# Side-chain changes in a minibinder for a UspA domain-containing protein

The target is a UspA domain-containing protein: MHKILVAVDGSEHSERAVRYLIGLIQDGGLLGGSVEVHLVNVQPLLPTRIAQDMAGDELDRYYDEKSAEDLQKAIALLQQEGIAFTIHMLQGDAASKIIAASQSLGCDSIILGSHGNGFLAGIFLGSVAAKVVQLSNIPITLVK

The starting binder is: GLTPEQYDEANKGARVFDAFLRLLKRKVKLSPEQRKKIVDYVAERVPKDIFEEFIRRMEEVLRQ

Backbone model:
């Protein structure tokens, strides 16, 4: 059993990360056996001074909507190819949550896009990717 | 160009603005004080041309 965490934020780079994983699974079992796929989405917390003025249900709805939007393509791609997966919708610091999830789930490797999603995501190198590479004790695949 | 720290702050501003637009589209009432807090947070963090685009989008939503 090979346990793979795929971090997804709805960006083109995270979509390519999912397509890369699909290719590994379908190309004659290049991963050397059965694969357990964990899709992880992490929503950054809204600032406390802003969040405290939102009704709790509106805040929950915001995070749910953002997670669903970010995961939509990844879920569709994996379902289309008949690949089983588990979804983890998390909130907080993305790098920290990705590392913690990989440890708690006992993952063998992490796949993520080299750049993230955001209004300004196309302007600079992904800080999440850099932190995950720095902090991880297991193999990392960055997909461009 | 923006520094990595400035990119991080701009992204925080953009997320707050996105949350704000969603509240406006749902007609959730915010006090003038709450709206000012949100607008100030965004204005302090995003580049001026992006902030001007955000204001145009806000005005479009408010006209609906």
């Amino acid at each position: 059993m090979h346990k793979i965490l795929v971090a997804v934020d709805g960006s083109e780079h995270s979509e390519r990360a999912v397509r890369y994983l699909i290719g590994l699974i379908q190309d004659g079992g290049l991963l050397g056996g059965s694969v357990e796929v964990h899709l992880v989405n992490v929503q950054p917390l809204l600032p406390t001074r802003i969040a405290q003025d939102m009704a709790g249900d509106e805040l929950d709805r915001y995070y749910d909507e953002k997670s669903a939007e970010d995961l939509q393509k990844a879920i569709a791609l994996l379902q289309q190819e008949g690949i089983a997966f588990t979804i983890h919708m998390l909130q907080g610091d993305a790098a920290s949550k990705i590392i913690a999830a990989s440890q708690s789930l006992g993952c063998d490797s992490i796949i993520l896009g080299s750049h993230g999603n955001g209004f300004l995501a196309g302007i600079f190198l992904g800080s999440v990717a850099a932190k995950v590479v720095q902090l991880s004790n297991i193999p990392i695949t960055l997909v461009k | 160009g923006l520094t990595p720290e400035q990119y991080d702050e701009a992204n925080k501003g953009a997320r707050v603005f996105d949350a704000f637009l969603r509240l406006l589209k749902r007609k959730v009432k915010l006090s003038p004080e709450q709206r000012k807090k949100i607008v100030d947070y965004v204005a302090e963090r995003v580049p001026k041309d992006i902030f001007e685009e955000f204001i145009r989008r806000m005005e479009e939503v408010l006209r609906q």

All structures and binding effects described here are computed, and none has been measured.

What happens when the first trial changes binder alanine 19 to serine and glutamine 34 to leucine? Ala19 rests against target Leu46 and Tyr62, while Gln34 grazes target Asp53. Predicted binding is greatly reduced, so the starting sequence remains the working design. No reliable complex emerges. A hydroxyl may suit the nonpolar surroundings of position 19 poorly, but either change could be responsible.

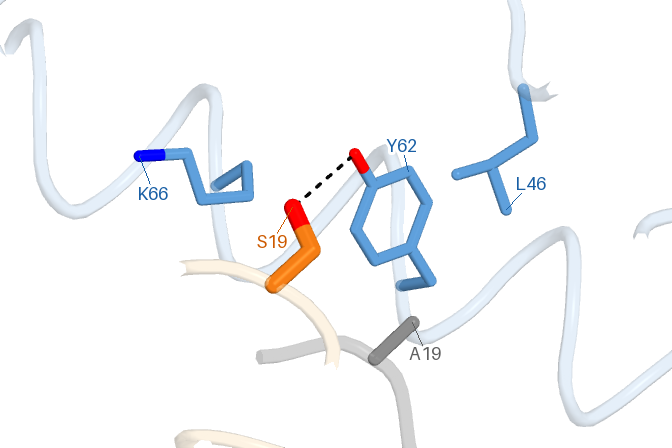
Alanine 19 to serine is shown with the old side chain gray, the new one orange, and target Leu46, Tyr62 and Lys66 blue. In every panel, a dashed line is a polar contact in that particular model; the discussion ignores those that don't recur across predictions.

How does the binder fare with arginine 15 to asparagine and lysine 37 to alanine? Arg15 hydrogen-bonds to target Gln43 and the backbone of Pro44; Lys37 touches target Ile50 and forms a salt bridge with Asp53. The predicted loss is large, and both changes are dropped. The model cannot place this binder with confidence, perhaps because polar links on two helices go at once.

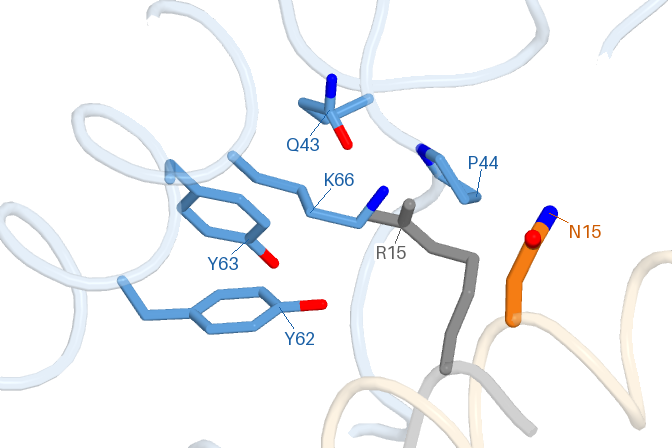
Arginine 15 to asparagine appears with target Gln43, Pro44 and Tyr62.

What about changing binder arginine 15 to methionine? Besides making its hydrogen bonds, the arginine lies against target Pro44 and close to the positive Lys66. Predicted binding is improved, and this becomes the working design. Met15 contacts target Pro44 and Leu46, although the binder loses contacts with target Phe119 and Ile123. Nonpolar packing and less charge repulsion may outweigh the missing hydrogen bonds.

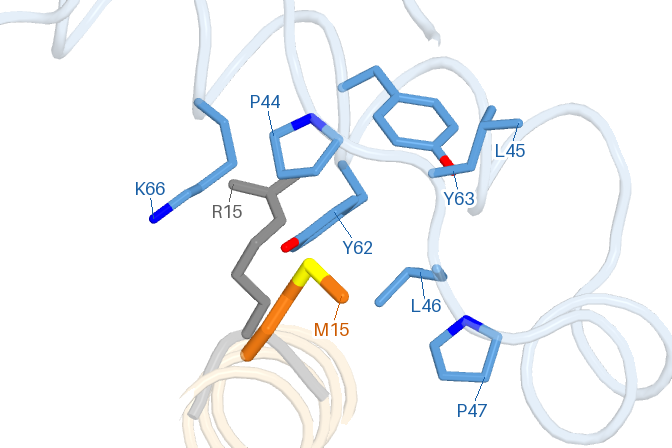
Arginine 15 to methionine is drawn with target Pro44, Leu46 and Lys66.

What follows from changing binder alanine 19 to methionine and arginine 22 to asparagine? On the first helix, Ala19 meets target Leu46 and Tyr62, while Arg22 lies on Tyr62 and pairs with target Glu65 and Glu69. The modelled interaction gets weaker, and neither change is kept. The binder shifts, with Met19 against target Pro44, Leu45 and Leu46 and Asn22 still on Tyr62. Both glutamate pairings vanish, as does the one between binder Asp18 and target Lys66, which may explain the loss.

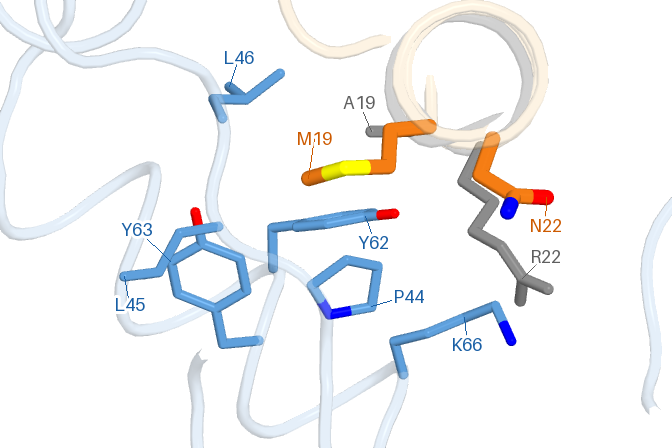
Alanine 19 to methionine and arginine 22 to asparagine appear near target Leu46 and Tyr62, with the old binder laid onto the new pose.

How do methionine 15 to valine and isoleucine 38 to leucine affect the binder? Met15 covers target Pro44 and Leu46, and Ile38, on the second helix, only brushes target Ile50. By the model, this variant is far less likely to bind, and it is set aside. Its placement is uncertain. Valine is shorter and less favorable in a helix, though this trial cannot separate the two changes.

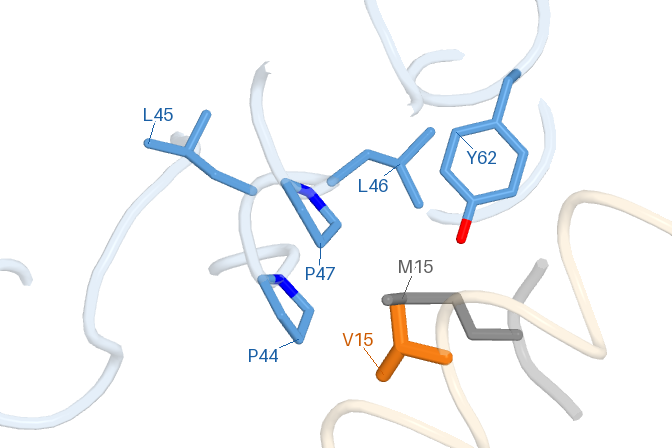
Methionine 15 to valine is shown beside target Pro44 and Leu46.

What does changing binder arginine 22 to lysine do? The arginine leans on target Tyr62 and bridges to Glu65 and Glu69. Predicted binding is much weaker, so arginine stays. There is no dependable structure to inspect, but positive charge alone seems insufficient. Arginine's broad, flat end may span two glutamates in a way that lysine's single amine cannot.

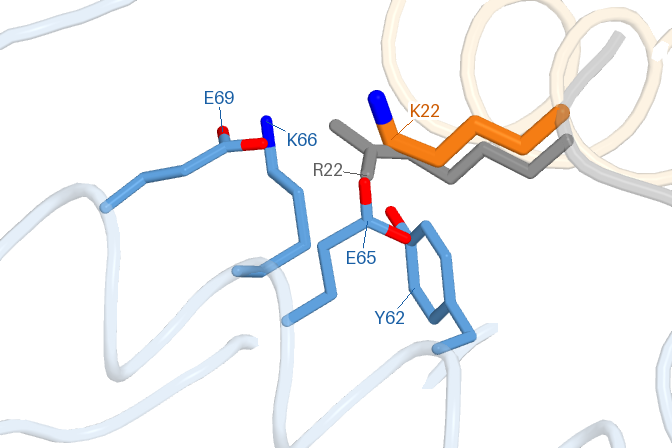
Arginine 22 to lysine appears among target Tyr62, Glu65, Lys66 and Glu69.

What comes of changing binder tyrosine 41 to glutamine? From the second helix, the ring lies across target Pro47, Arg49 and Ile50. The result is a large predicted loss, and tyrosine is retained. The model finds no convincing arrangement, plausibly because a flexible amide cannot replace the broad packing surface of a ring.

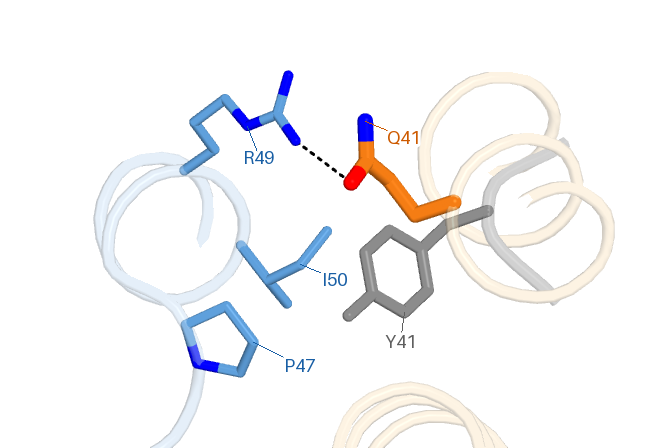
Tyrosine 41 to glutamine is drawn with target Pro47, Arg49 and Ile50.

What if binder asparagine 11 to glutamine is paired with leucine 23 to tyrosine? Asn11 has no lasting partner, whereas Leu23 touches target Met54 and Glu58. Predicted binding is reduced, and the pair is dropped. Tyr23 keeps those neighbors and hydrogen-bonds to the backbone of target Leu59, Gln11 skims target Leu120, and binder Ile38 settles against target Ile50. These added contacts do not explain the loss.

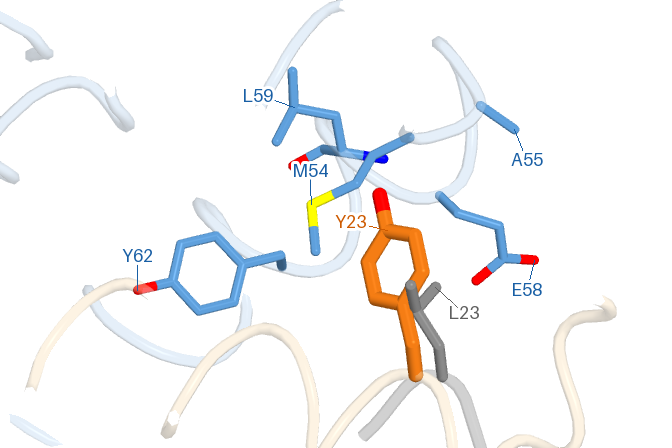
Leucine 23 to tyrosine is shown with target Met54, Glu58 and Leu59.

How does the binder respond to aspartate 18 to valine? This first-helix aspartate forms a salt bridge with target Lys66. The modelled interaction gets much weaker, and aspartate remains. No trustworthy complex is predicted. Removing the negative charge probably leaves target Lys66 uncompensated beside the binder's positive Arg22.

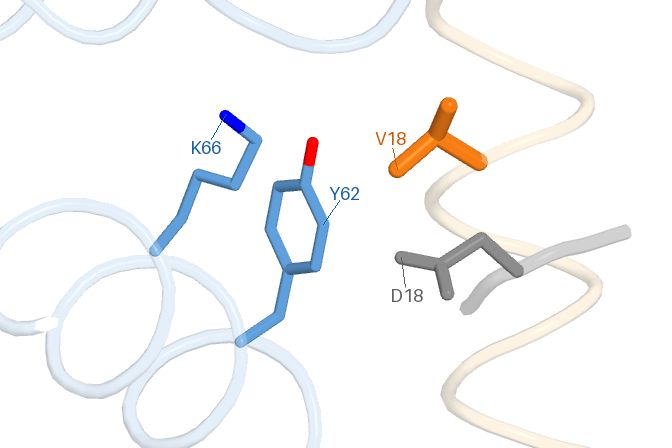
Aspartate 18 to valine appears beside target Tyr62 and Lys66.

What is the effect of changing binder lysine 12 to methionine and methionine 15 to arginine? Lys12 has no consistent contact, while Met15 sits on target Pro44 and Leu46. This trial gives a predicted gain, and both changes enter the working design. Met12 rests on target Pro47; Arg15 recovers its hydrogen bonds to target Gln43 and Pro44 and adds one from its backbone to Tyr62. Only Met12 now differs from the start, so its packing on proline is the likely advantage over that sequence.

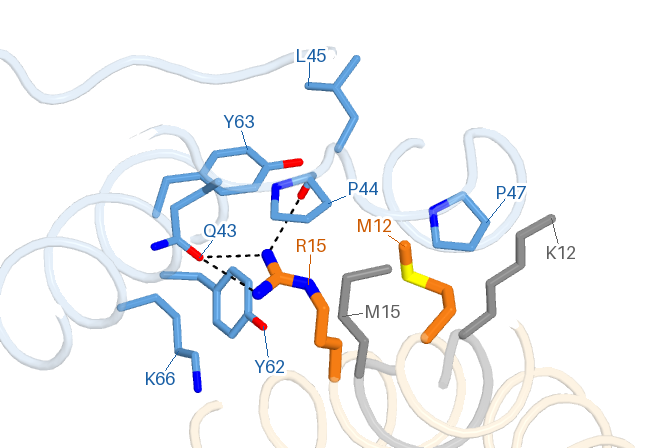
Methionine 15 to arginine and lysine 12 to methionine are drawn with target Gln43, Pro44, Pro47 and Tyr62.

What about changing binder methionine 12 to phenylalanine? The methionine's partner is target Pro47. Predicted binding falls sharply, and Met12 is kept. The model settles on no clear complex. Being nonpolar is apparently not enough here, and a rigid ring may not fit where a flexible chain does.

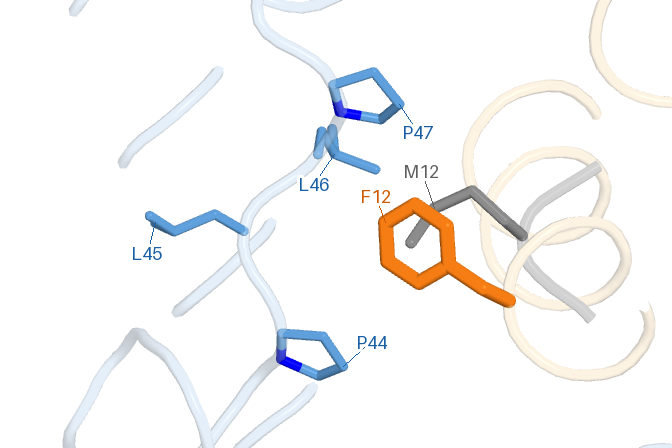
Methionine 12 to phenylalanine is shown near target Leu46 and Pro47.

What happens with binder alanine 19 to phenylalanine? The alanine's methyl group touches target Leu46 and Tyr62. Predicted binding is stronger, and Phe19 joins the working design. The ring keeps both partners and reaches target Ile50, Met54 and Leu59, suggesting that it fills a nonpolar hollow. Nearby, binder Asp18 gains a hydrogen bond to target Tyr62, and binder Gln34 gains one to the backbone of target Asp53. Target Met54 now meets binder Leu30 instead of Leu23.

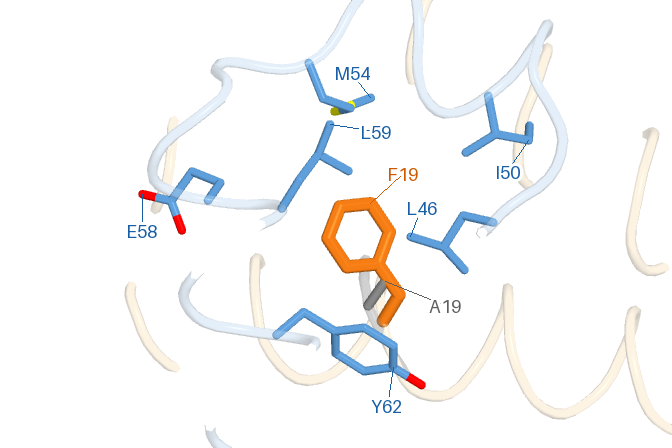
Alanine 19 to phenylalanine appears among target Leu46, Ile50, Met54, Leu59 and Tyr62.

How does a charge reversal, binder arginine 26 to aspartate, turn out? Arg26 pairs with target Glu58 but also lies against the like-charged Arg61. The variant is less likely to bind, by the model, and is not kept. Asp26 forms a salt bridge with target Arg61, which may not repay the lost Glu58 pairing and the packing of the longer side chain.

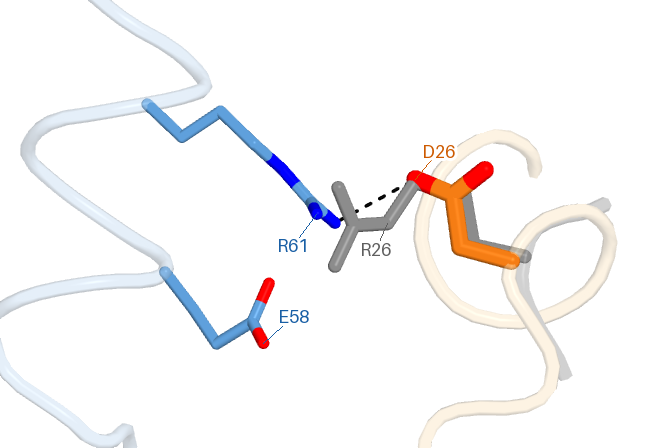
Arginine 26 to aspartate is drawn with target Glu58 and Arg61.

What does binder tyrosine 7 to arginine do? Early in the first helix, Tyr7 leans on target Leu120. Predicted binding is essentially unchanged, and the working design keeps tyrosine. Arg7 touches the same leucine, so its long carbon chain may stand in for the ring.

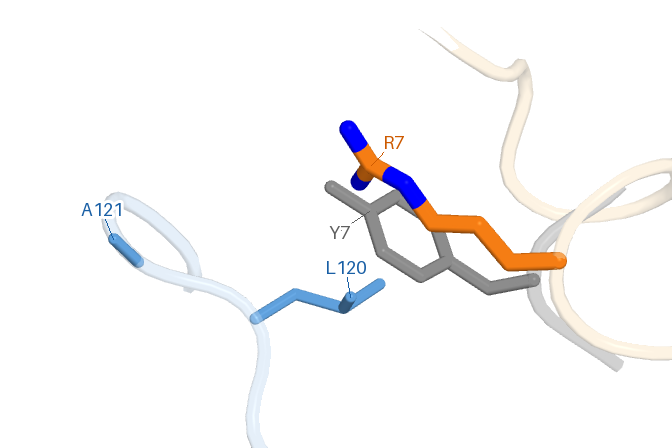
Tyrosine 7 to arginine is shown with target Leu120 and Ala121.

What results from changing binder aspartate 8 to isoleucine and leucine 23 to methionine? Asp8 has no regular partner, and Leu23 contacts target Glu58. The modelled interaction stays about as strong, and neither change is adopted. Ile8 remains unengaged, while Met23 touches target Met54 and Glu58. Binder Asp18 and Ile38 also gain packing, but the extra contacts bring no evident benefit.

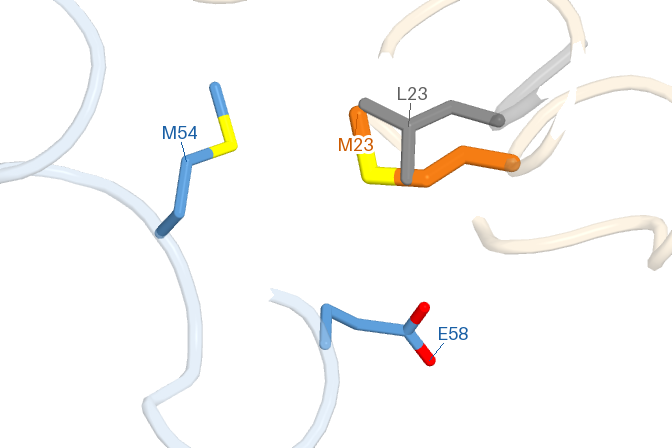
Leucine 23 to methionine appears beside target Met54 and Glu58.

How does the binder fare with aspartate 18 to alanine and phenylalanine 19 to valine? Asp18 bonds to target Tyr62 and Lys66, and Phe19 occupies the nonpolar hollow. A large predicted loss follows, leaving the working design as it is. Ala18 has no stable contact, Val19 falls short of target Ile50 and Leu59, and binder Arg15 loses its hydrogen bonds to target Pro44 and Tyr62. Both changes may contribute, despite a few new contacts elsewhere.

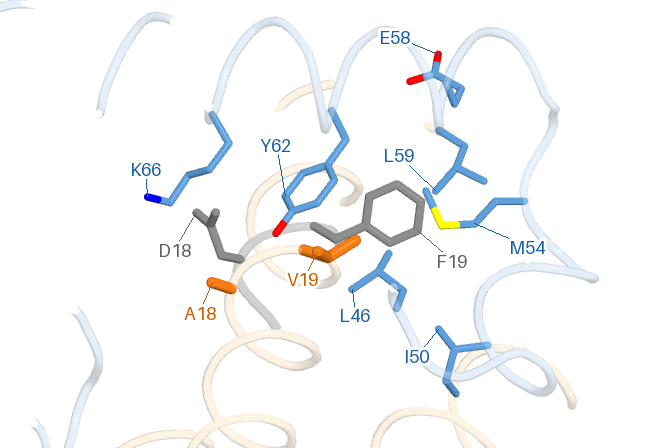
Phenylalanine 19 to valine and aspartate 18 to alanine are drawn with target Ile50, Leu59, Tyr62 and Lys66.

What comes of changing binder lysine 37 to glycine? This second-helix lysine makes a salt bridge with target Asp53. Predicted binding holds roughly level, and lysine stays. Gly37 has only faint contact with target Arg49 and Ile50. The bridge seems to add little in this design, as is common for charge pairs exposed to water.

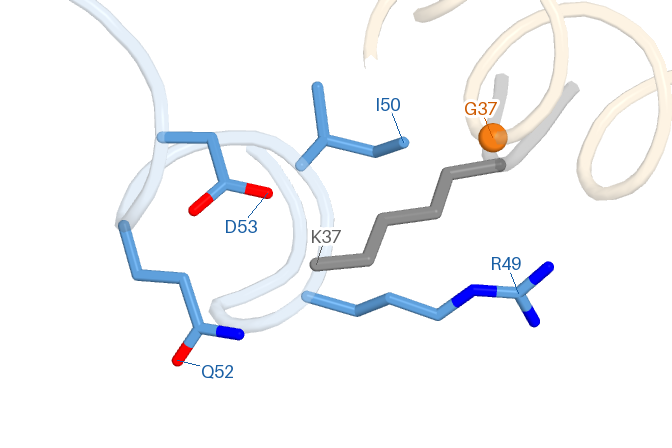
Lysine 37 to glycine is shown near target Arg49, Ile50 and Asp53.

What if binder aspartate 18 to isoleucine is combined with arginine 26 to histidine? Asp18 links to target Tyr62 and Lys66, while Arg26 pairs with target Glu58 and lies along Arg61. Predicted binding is much reduced, and both changes are dropped. Ile18 hardly reaches Lys66, and His26 keeps only the Arg61 contact. Binder Arg15 loses its hydrogen bonds to target Pro44 and Tyr62 and sits near the positive Lys66. The missing salt bridges are a likely cause, though their shares cannot be separated.

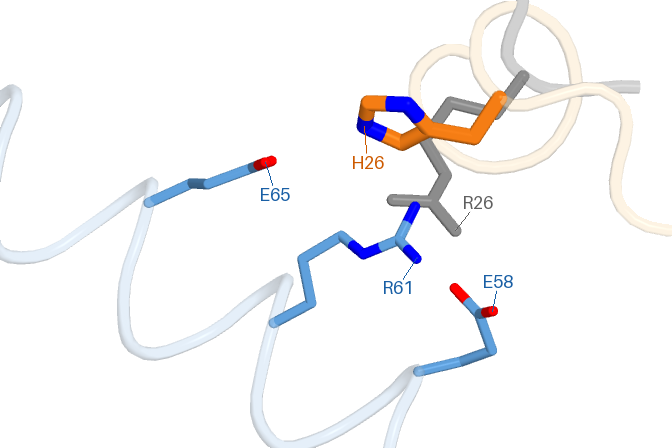
Arginine 26 to histidine appears with target Glu58, Arg61 and Glu65.

Which design comes out best overall? It differs from the start by lysine 12 to methionine and alanine 19 to phenylalanine, and its predicted binding is far stronger, with a confidently modelled interface.

Its sequence is: GLTPEQYDEANMGARVFDFFLRLLKRKVKLSPEQRKKIVDYVAERVPKDIFEEFIRRMEEVLRQ

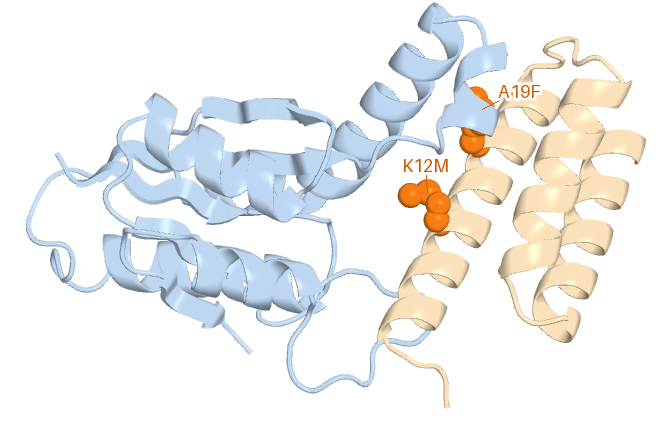
The whole final complex shows the target in pale blue and the binder in pale orange, with binder Met12 and Phe19 as orange spheres.

What does this target want from a binder? The predictions favor a nonpolar center edged by well-placed charges. Binder Phe19 supplies a large ring among target Leu46, Ile50, Met54, Leu59 and Tyr62. The binder's flexible Met12 and aromatic Tyr41 both cover target Pro47. Around them, the favored binder residues are aspartate at 18 for target Lys66 and Tyr62, arginine at 22 for target Glu65 and Glu69, and arginine at 26 for target Glu58. Binder position 15 appears to suit a long side chain, arginine or methionine, against target Pro44.

What should a binder avoid? The predictions disfavor phenylalanine at 12, nonpolar replacements at 18, lysine at 22, aspartate at 26 and glutamine at 41. Shorter side chains at 15, and serine or valine at 19, also fare poorly, though they are tested only alongside other changes. Binder positions 7, 8 and 37 look more tolerant, and extra contacts at 23 bring no predicted gain in the combinations tried.